# Mutating a nanobody against Flaviflexus thioredoxin

The target is thioredoxin from Flaviflexus: MSSTTATARPSPRPGRDARQRSMPSPTLMHCEVLFFTAPWCDPCHQAAPIFSEVTRELGIAASIVDADLTPDLADRFGVESLPTVVVLCEGEVRDSLAGTRPKAELRSFLRRSIGAVHPPDGPGVAD

The starting nanobody, numbered sequentially rather than by an antibody scheme: QVQLVESGGGLVQPGRSLRLSCAASGYTGPIIRMAWYRQAPGKQRELVASIRSGGSTYYADSVKGRFTISRDNGKNTVYLQMNSLKPEDTAVYYCNVRRQSYWGQGTQVTVSS

Folding the sequences together gives this model.
Amino acid sequence: MSSTTATARPSPRPGRDARQRSMPSPTLMHCEVLFFTAPWCDPCHQAAPIFSEVTRELGIAASIVDADLTPDLADRFGVESLPTVVVLCEGEVRDSLAGTRPKAELRSFLRRSIGAVHPPDGPGVAD
Amino acid sequence: QVQLVESGGGLVQPGRSLRLSCAASGYTGPIIRMAWYRQAPGKQRELVASIRSGGSTYYADSVKGRFTISRDNGKNTVYLQMNSLKPEDTAVYYCNVRRQSYWGQGTQVTVSS
């Protein structure tokens, strides 16, 4: 409802949200990480603890997605096999990684995919 | 690299059966959904059946009750059992993982008296 304020943002569209582009203000491009899995997927069960550990280490918000329950999401994001990690930024796939991977490889992948938009001393500054 | 290899096609009389197989390689884990499509001369490629690794299946109305899709445990291999074949089933059959992805050469099925 707040979007109904009369202060309607003037010109939104053209540069496609100049505001959003400025929002990749250094630390705040909105990215999220999805881990596609399914209950029948044995490799996924092996990969899940590694995924959890790495995302915790990196302070990344991540979601578990059951590919059987959300076939539309798997199709939209090009996920063909399990497990697959997908990095979305601004709602679009930035990168993906299929298969079970060693912890170091997963960490490097996530740093590279997220770090391109998340500076080292992000807003989360040490408290 | 991804490869899809279909096999099992042939020439059979109406009313007979064939079993198609497809082996998918180049994937690093189980495939979420595998499907069979077919394309008859002069027609568009159409979905025949699909199976998700969780077991749920879909069948086109024209093949329900006659065709059965299944997959092998622990492998990225899908099968299509085709019973009570009709001349209208004549087509090249393709397996596929995602409609917009790689297609193999297919396997010809011809049903003719």
């Amino acid at each position: 409802m707040s979007s109904t304020t009369a202060t309607a943002r003037p010109s939104p569209r053209p540069g496609r949200d100049a505001r959003q582009r400025s929002m990749p203000s250094p630390t705040l491009m909105h990215c999220e990480v999805l881990f596609f899995t399914a209950p029948w997927c044995d490799p996924c069960h092996q990969a899940a603890p590694i995924f959890s550990e790495v995302t915790r280490e990196l302070g990344i918000a991540a979601s578990i997605v059951d590919a059987d329950l959300t076939p539309d999401l798997a199709d939209r994001f090009g996920v063909e096999s399990l497990p697959t990690v997908v990095v979305l930024c601004e709602g679009e796939v930035r990168d993906s990684l299929a298969g079970t991977r060693p912890k170091a490889e997963l960490r490097s992948f996530l740093r590279r995919s997220i770090g391109a938009v998340h500076p080292p001393d992000g807003p989360g500054v040490a408290d | 690299q991804v490869q899809l290899v279909e096999s099992g096609g042939g020439l059979v009389q109406p009313g007979r059966s064939l079993r198609l197989s497809c082996a998918a390689s180049g994937y690093t884990g189980p495939i979420i959904r595998m499907a069979w499509y077919r394309q008859a001369p002069g027609k568009q490629r159409e979905l025949v059946a699909s199976i998700r690794s969780g077991g749920s299946t879909y069948y086109a109305d024209s093949v329900k009750g006659r065709f059965t899709i299944s997959r092998d445990n622990g492998k990225n291999t899908v099968y299509l059992q085709m019973n009570s074949l009709k001349p209208e089933d004549t087509a090249v059959y393709y397996c596929n993982v995602r409609r917009q992805s790689y297609w193999g050469q297919g396997t010809q099925v011809t049903v003719s008296s």

All structures and effects on binding here are computed, not measured by experiment.

## 1. Y27F/P30E

In the binder's CDR1, Tyr27 packs against and hydrogen-bonds to target Glu80. Pro30 rests on target Trp40 and shares a backbone hydrogen bond with Leu82. What is the verdict on Y27F/P30E: tighter, looser or the same binding?

Prediction: Much looser, with no reliable binding pose. Phenylalanine lacks the hydroxyl, and glutamate brings negative charge to an acidic region, so either could be responsible. The starting design remains the template, the best so far.

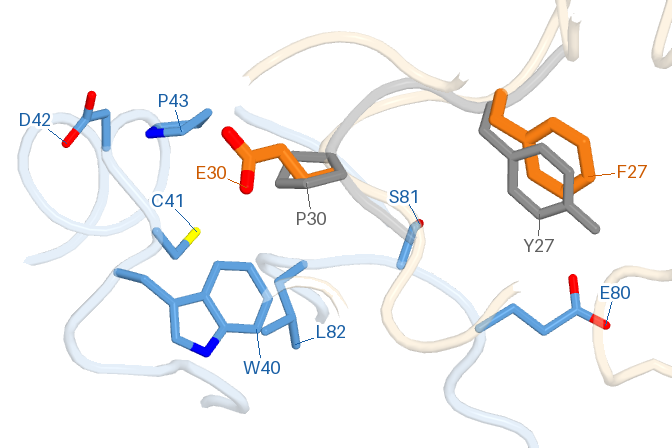
Y27F/P30E near target Trp40, Glu80 and Leu82, with old side chains gray, new ones orange and target residues blue. These views use one predicted model apiece and draw its polar contacts as dashes; the description keeps to bonds found in a majority of the models.

## 2. G29I/R52Y

Binder Gly29 grazes target Ser81 and Leu82. In CDR2, Arg52 packs on target Pro71 and hydrogen-bonds to the Ala67 backbone. Is G29I/R52Y a good or bad idea for binding?

Prediction: A bad idea; binding drops sharply, and the model cannot place the nanobody with confidence. Isoleucine may crowd the CDR1 loop, while tyrosine removes a positive charge near target Asp68 and Asp75.

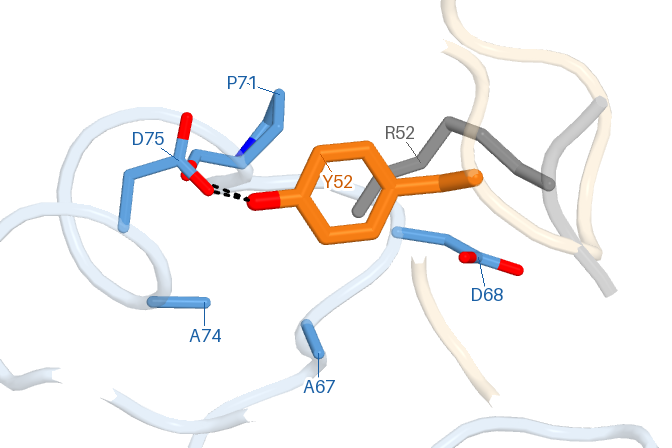
R52Y beside target Ala67, Asp68 and Pro71.

## 3. P30N/S53G

Binder Pro30 and CDR2's Ser53 both lean on target Trp40. Does P30N/S53G compromise binding relative to the template?

Prediction: No, it improves it, and this mutant becomes the template. Asn30 keeps the Trp40 contact and the backbone bond to Leu82 while also reaching target Pro43. Gly53 only brushes Trp40, and binder Arg98 leaves target Gly78. Broader packing at 30 or extra room at 53 could explain the gain.

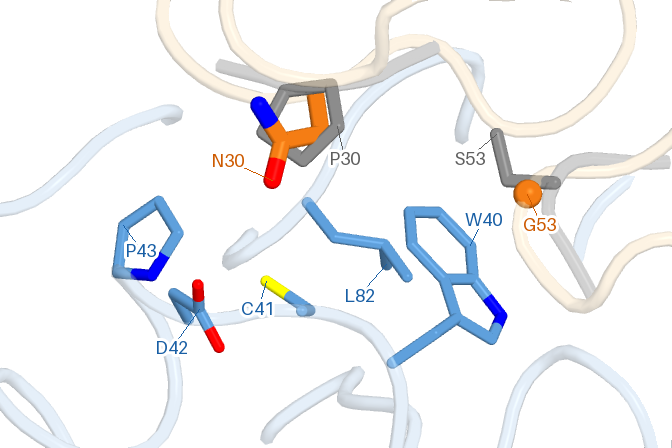
P30N/S53G around target Trp40, Pro43 and Leu82.

## 4. N30F/G53A

Binder Asn30 now touches target Trp40, Pro43 and Leu82, while Gly53 sits at the edge of Trp40. Is binding tighter, looser or unchanged with N30F/G53A?

Prediction: Far looser. Phe30 keeps the same partners and Ala53 adds packing on Trp40, so the contacts do not explain the loss. The larger side chains may strain the loops around the tryptophan.

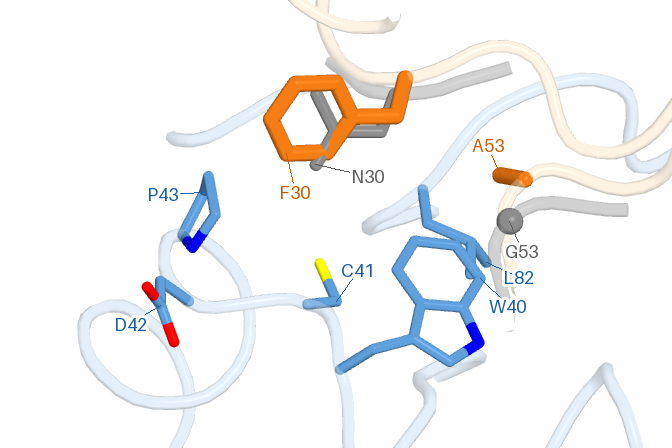
N30F/G53A next to target Trp40 and Pro43.

## 5. I31P/G54N

Binder Ile31 skims target Trp40, Glu80 and Ser81, and Gly54 in CDR2 barely reaches Trp40 and Asp68. Is I31P/G54N a good or bad move for binding?

Prediction: A good move; affinity rises, and this becomes the template. Asn54 packs on target Asp68. Pro31 touches as little as isoleucine did, but binder Tyr27 now packs on target Ser81 and Thr28 gains hydrogen bonds to target Thr100. Proline may hold CDR1 in a useful shape, though its effect cannot be separated from that of Asn54.

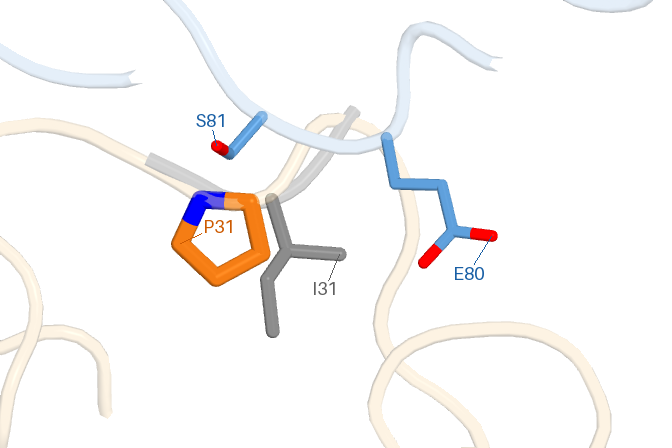
I31P beside target Glu80 and Ser81.

## 6. T28L/G29H

Binder Thr28 packs on target Thr100 and hydrogen-bonds to it through both side chain and backbone. Gly29 lies lightly against target Pro43, Leu82 and Pro83. Does T28L/G29H weaken binding?

Prediction: Yes, severely. Leu28 trades Thr100 for packing on Ser81, and His29 makes only faint contact. Binder Tyr27 and Ile32 lose their packing on Ser81, although Asn30 gains contacts with target Cys41 and Leu82. Leucine has no hydroxyl, and its loss may help unseat the loop.

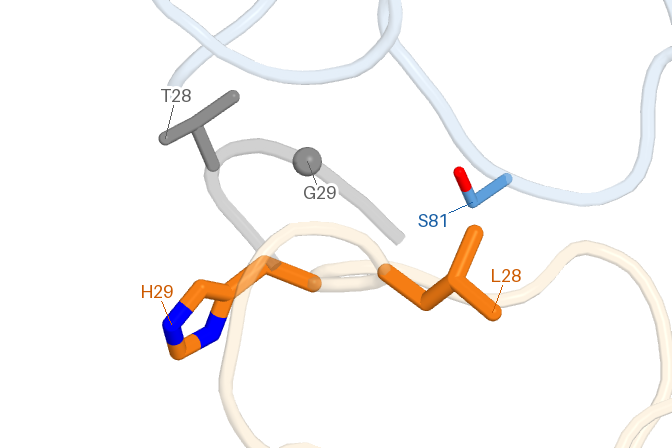
T28L/G29H near target Ser81, with the old binder laid onto the new pose.

## 7. G29Y/S101I

Binder Gly29 has no side chain to fit beside target Pro43, Leu82 and Pro83, and binder Ser101 in CDR3 has no lasting target contact. What is the verdict on G29Y/S101I: tighter, looser or the same?

Prediction: Much looser. Tyr29 packs on target Ser81, but Tyr27 loses that contact and Thr28 loses its hydrogen bonds to Thr100. Ile101 stays clear of the target, so the likelier cause is a bulky residue at 29 displacing its neighbors.

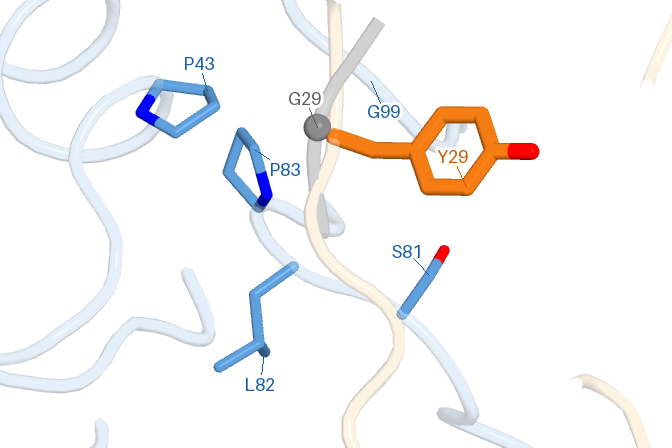
G29Y among target Pro43, Ser81, Leu82 and Pro83.

## 8. N30S/N54S

Binder Asn30 packs on target Trp40 and Pro43, and Asn54 on Asp68. Is shortening both, with N30S/N54S, a good or bad idea for binding?

Prediction: A bad idea; binding falls steeply. Ser30 keeps Trp40 and the Leu82 backbone bond but loses Pro43, while Ser54 only grazes Trp40 and Asp68. Binder Thr28 also loses part of its hold on Thr100. Serine is polar like asparagine, but is probably too short at one or both sites.

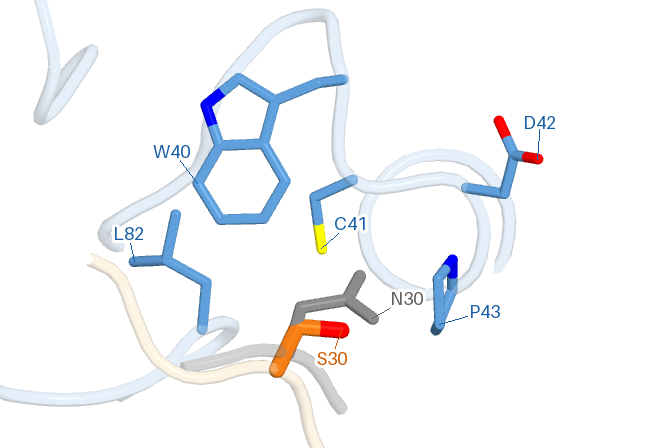
N30S beside target Trp40, Pro43 and Leu82.

## 9. I32V/R52G

Binder Ile32, in CDR1, packs along target Val79, Glu80, Ser81 and Leu82 and shares a backbone hydrogen bond with Glu80. Arg52 now only brushes target Ala67 and Pro71. Does I32V/R52G compromise binding?

Prediction: Yes, greatly, and no dependable pose emerges. Valine may underfill the patch between Val79 and Leu82. Glycine at 52 removes a positive charge and may also make CDR2 floppier.

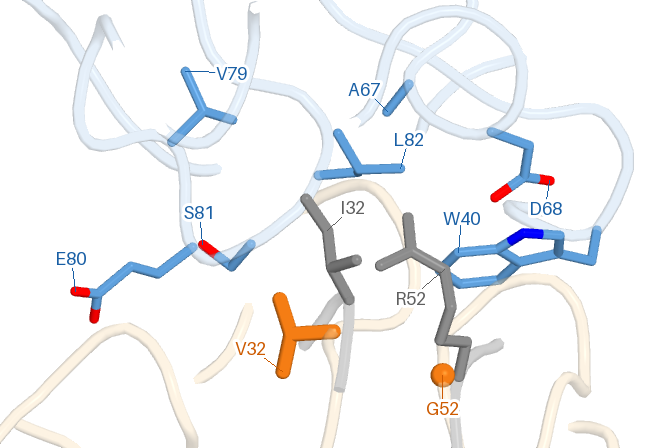
I32V/R52G near target Ala67, Val79 and Leu82, with the mutant laid onto the template's pose.

## 10. T28Y/I32M

Binder Thr28 holds target Thr100, and Ile32 lies along the target's Val79 to Leu82 stretch. Does T28Y/I32M make binding tighter, looser or no different?

Prediction: Looser. Tyr28 packs on target Gly99 and bonds to Thr100 through its backbone, but threonine's side-chain bond is gone. Met32 keeps isoleucine's contacts and adds target Ala67, while framework Asn73 loses its packing on target Trp40. The missing threonine bond or methionine's greater flexibility may outweigh the new packing.

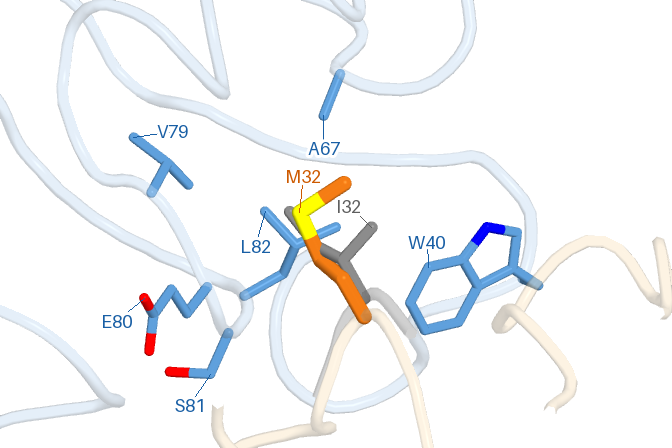
I32M against target Ala67, Val79 and Leu82.

## 11. N30S/R52E

Binder Asn30 spans target Trp40 and Pro43, while Arg52 makes glancing contact with Ala67 and Pro71. Would N30S/R52E be a good or bad idea for binding?

Prediction: A bad idea, with a large drop. Ser30 again misses Pro43, and Glu52 has no stable target contact. Binder Thr28 stops packing on Thr100, and Asn73 on Trp40. Repulsion between Glu52 and the target's nearby aspartates could add to the cost of the shorter residue at 30.

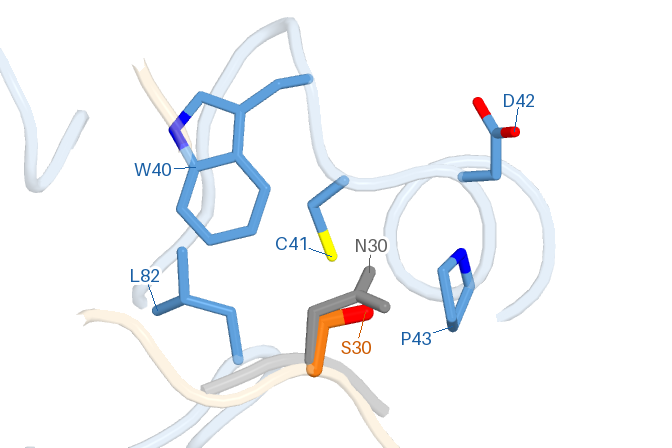
N30S near target Trp40 and Pro43.

## 12. G53N/R99K

Binder Gly53 borders target Trp40, and Arg99 in CDR3 just reaches target Asp75 and Glu80. Does G53N/R99K cost binding relative to the template?

Prediction: Yes, heavily, leaving the pose uncertain. Lysine preserves the charge at 99, so suspicion falls more on Asn53, which may crowd Trp40 or distort the CDR2 turn.

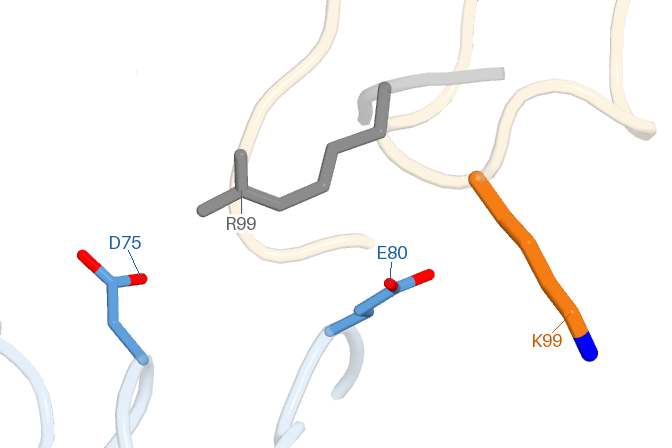
R99K near target Asp75 and Glu80, with the mutant laid onto the template's pose.

## 13. Y27W/G53D

Binder Tyr27 rests on target Ser81, and Gly53 hardly touches Trp40. What is the verdict on Y27W/G53D: tighter, looser or the same?

Prediction: Far looser, and the model finds no convincing way to dock it. Tryptophan may fit poorly by Ser81. Aspartate puts both bulk and charge beside Trp40, where alanine and asparagine also accompanied large losses.

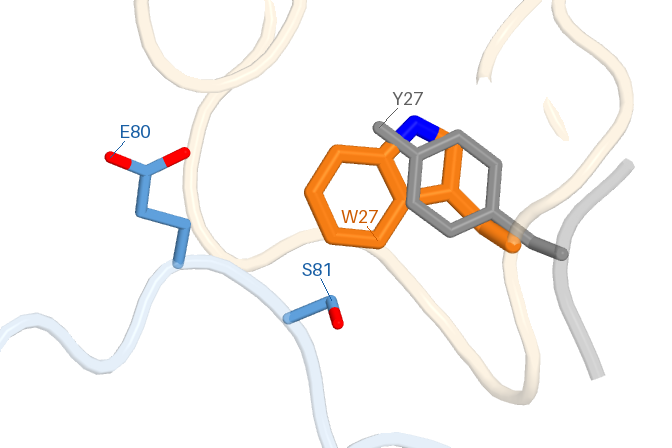
Y27W beside target Glu80 and Ser81, with the mutant laid onto the template's pose.

## 14. P31K/R98K

Binder Pro31 skims target Trp40, Glu80 and Ser81. In CDR3, Arg98 forms a salt bridge with target Asp75. Is P31K/R98K good or bad for binding?

Prediction: Bad; binding drops sharply, and no trustworthy pose remains. Lys98 keeps the charge but lacks arginine's reach and paired hydrogen bonds. Lys31 gives up proline's backbone restraint, which could matter as much or more.

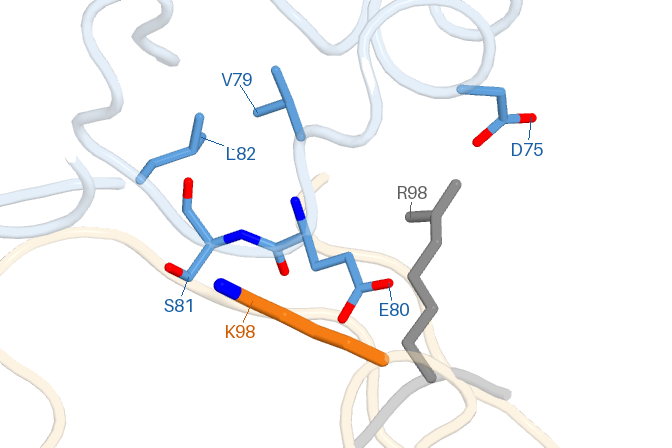
R98K near target Asp75 and Glu80, with the mutant laid onto the template's pose.

## 15. T28Q/P31A

Binder Thr28 is hydrogen-bonded to target Thr100, while Pro31 lightly touches Trp40, Glu80 and Ser81. Does T28Q/P31A compromise binding?

Prediction: Yes, by a wide margin. Gln28 hydrogen-bonds to target Arg101 in place of Thr100, and Ala31 makes the same faint contacts as proline. A long, flexible amide may be a poor substitute for threonine's short anchor, and alanine may let the loop relax.

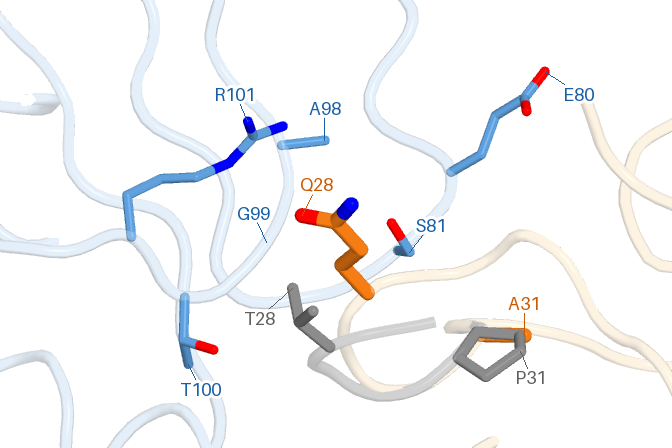
T28Q/P31A with target Glu80, Ser81, Thr100 and Arg101.

## 16. G29P/S101D

Binder Gly29 grazes target Pro43, Leu82 and Pro83, and binder Ser101 stays off the interface. Is binding tighter, looser or the same with G29P/S101D?

Prediction: Much looser. Neither new residue holds a target contact. Binder Tyr27 leaves Ser81 and Thr28 loses its hydrogen bonds to Thr100. A new bond from Asn30 to the Leu82 backbone and a salt bridge from Arg98 to Glu80 do not compensate. Proline may forbid a backbone shape that glycine allows.

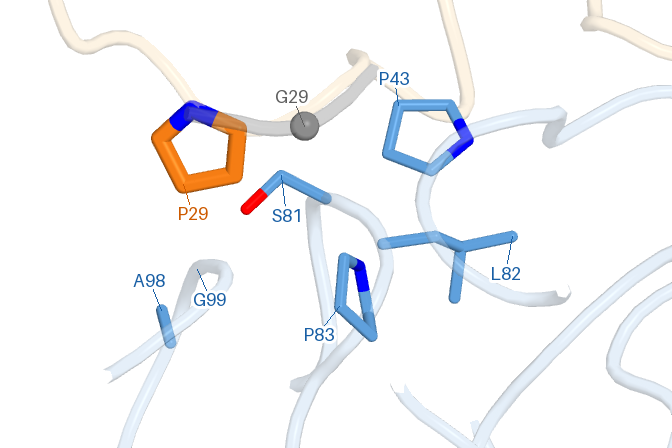
G29P near target Pro43, Leu82 and Pro83.

## 17. V97P/R98P

In the binder's CDR3, Val97 no longer has a persistent target contact, while Arg98 pairs with target Asp75. Is V97P/R98P a good or bad idea for binding?

Prediction: A bad idea; binding drops. Pro97 stays off the target and Pro98 merely brushes Glu80, so the lost salt bridge is a plausible cause. The decline is milder than with P31K/R98K, hinting that position 31 contributed there.

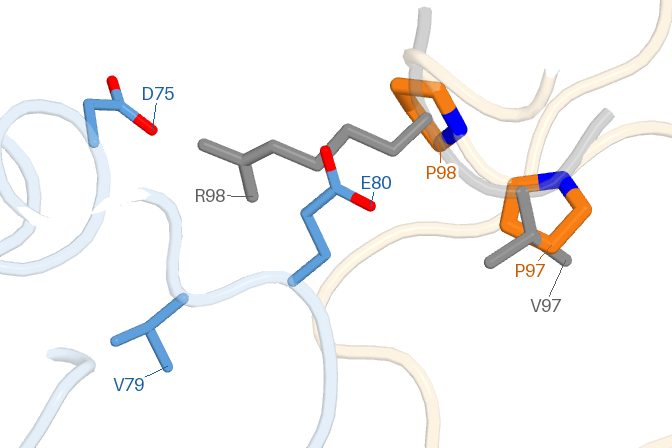
V97P/R98P near target Asp75 and Glu80.

## 18. Y27D/N54D

Binder Tyr27 packs on target Ser81, and Asn54 on target Asp68. Does Y27D/N54D impair binding relative to the template?

Prediction: Yes, it impairs it. Asp27 loses touch with the target, and Asp54 still packs on Asp68 but sets like charges together. Binder Thr28 lets go of Thr100. Asn30 gains contacts with Cys41 and the Leu82 backbone, and binder Arg99 forms a salt bridge with Asp75, which may soften the cost of repulsion and lost anchoring.

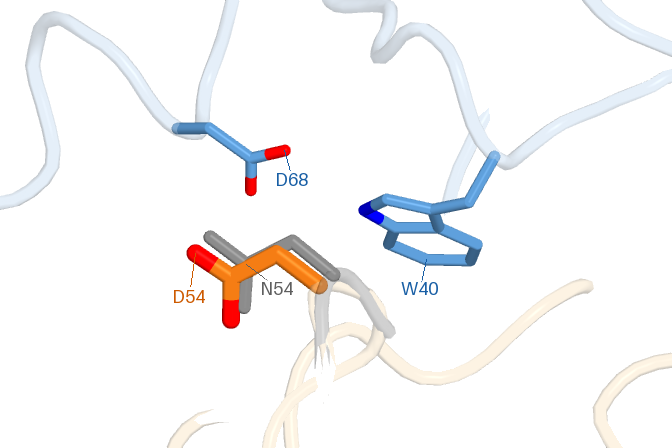
N54D beside target Asp68 and Trp40.

## 19. G29I/I32R

Binder Gly29 sits close to target Pro43, Leu82 and Pro83, and Ile32 covers Val79 through Leu82. What is the verdict on G29I/I32R: tighter, looser or the same?

Prediction: Far looser, with no credible pose. Although target Glu80 is nearby, arginine would bring charge against hydrophobic Val79 and Leu82. Isoleucine at 29 may again crowd the loop.

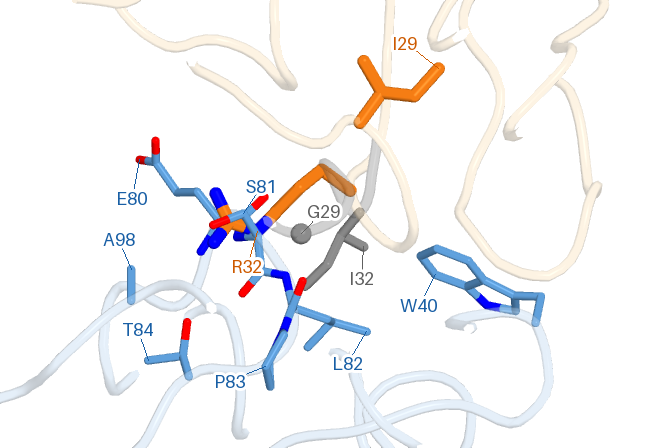
G29I/I32R near target Glu80, Leu82 and Pro83, with the mutant laid onto the template's pose.

## What this target wants from a binder

The best design is mutant 5, which carries P30N/I31P/S53G/G54N. It has a confidently modelled interface and is predicted to bind far better than the starting nanobody.

Its sequence: QVQLVESGGGLVQPGRSLRLSCAASGYTGNPIRMAWYRQAPGKQRELVASIRGNGSTYYADSVKGRFTISRDNGKNTVYLQMNSLKPEDTAVYYCNVRRQSYWGQGTQVTVSS

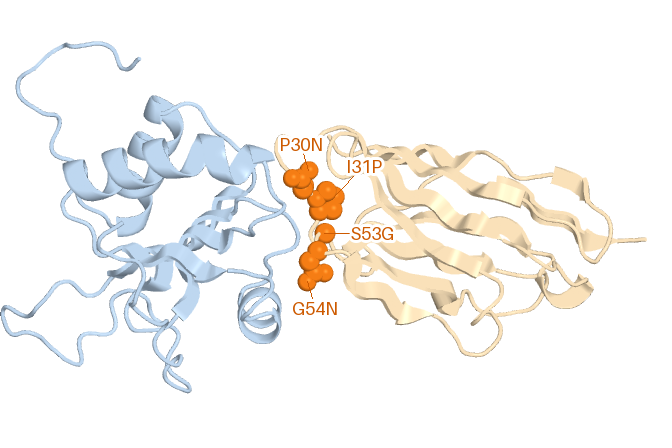
The whole final complex, with the target pale blue, the binder pale orange and side chains that differ from the start as orange spheres.

Because mutations came in pairs, each position's preference is an inference. The predictions favor an interface carried mainly by CDR1. Ile32 supplies a hydrophobic side chain for target Val79 and Leu82, and Asn30 a medium-sized neutral one for Trp40 and Pro43. Their backbones bond to target Glu80 and Leu82, respectively. Thr28 offers a short hydroxyl-bearing side chain to target Thr100, and Tyr27 rests on Ser81. Flexible Gly29 and rigid Pro31 touch little but appear to shape the loop.

Around that core, the predictions favor tiny Gly53 and framework Asn73 beside target Trp40, neutral Asn54 against Asp68, and Arg98 for the salt bridge with Asp75. Arg52 also seems worth keeping despite its light contact.

They disfavor replacing glycine at 29 or 53, shortening or charging position 32, and adding acidic residues at 27, 30 or 52 to 54. New contacts alone are a poor guide, since several mutants gain them while losing the Thr100 hydrogen bonds and are predicted to bind more weakly.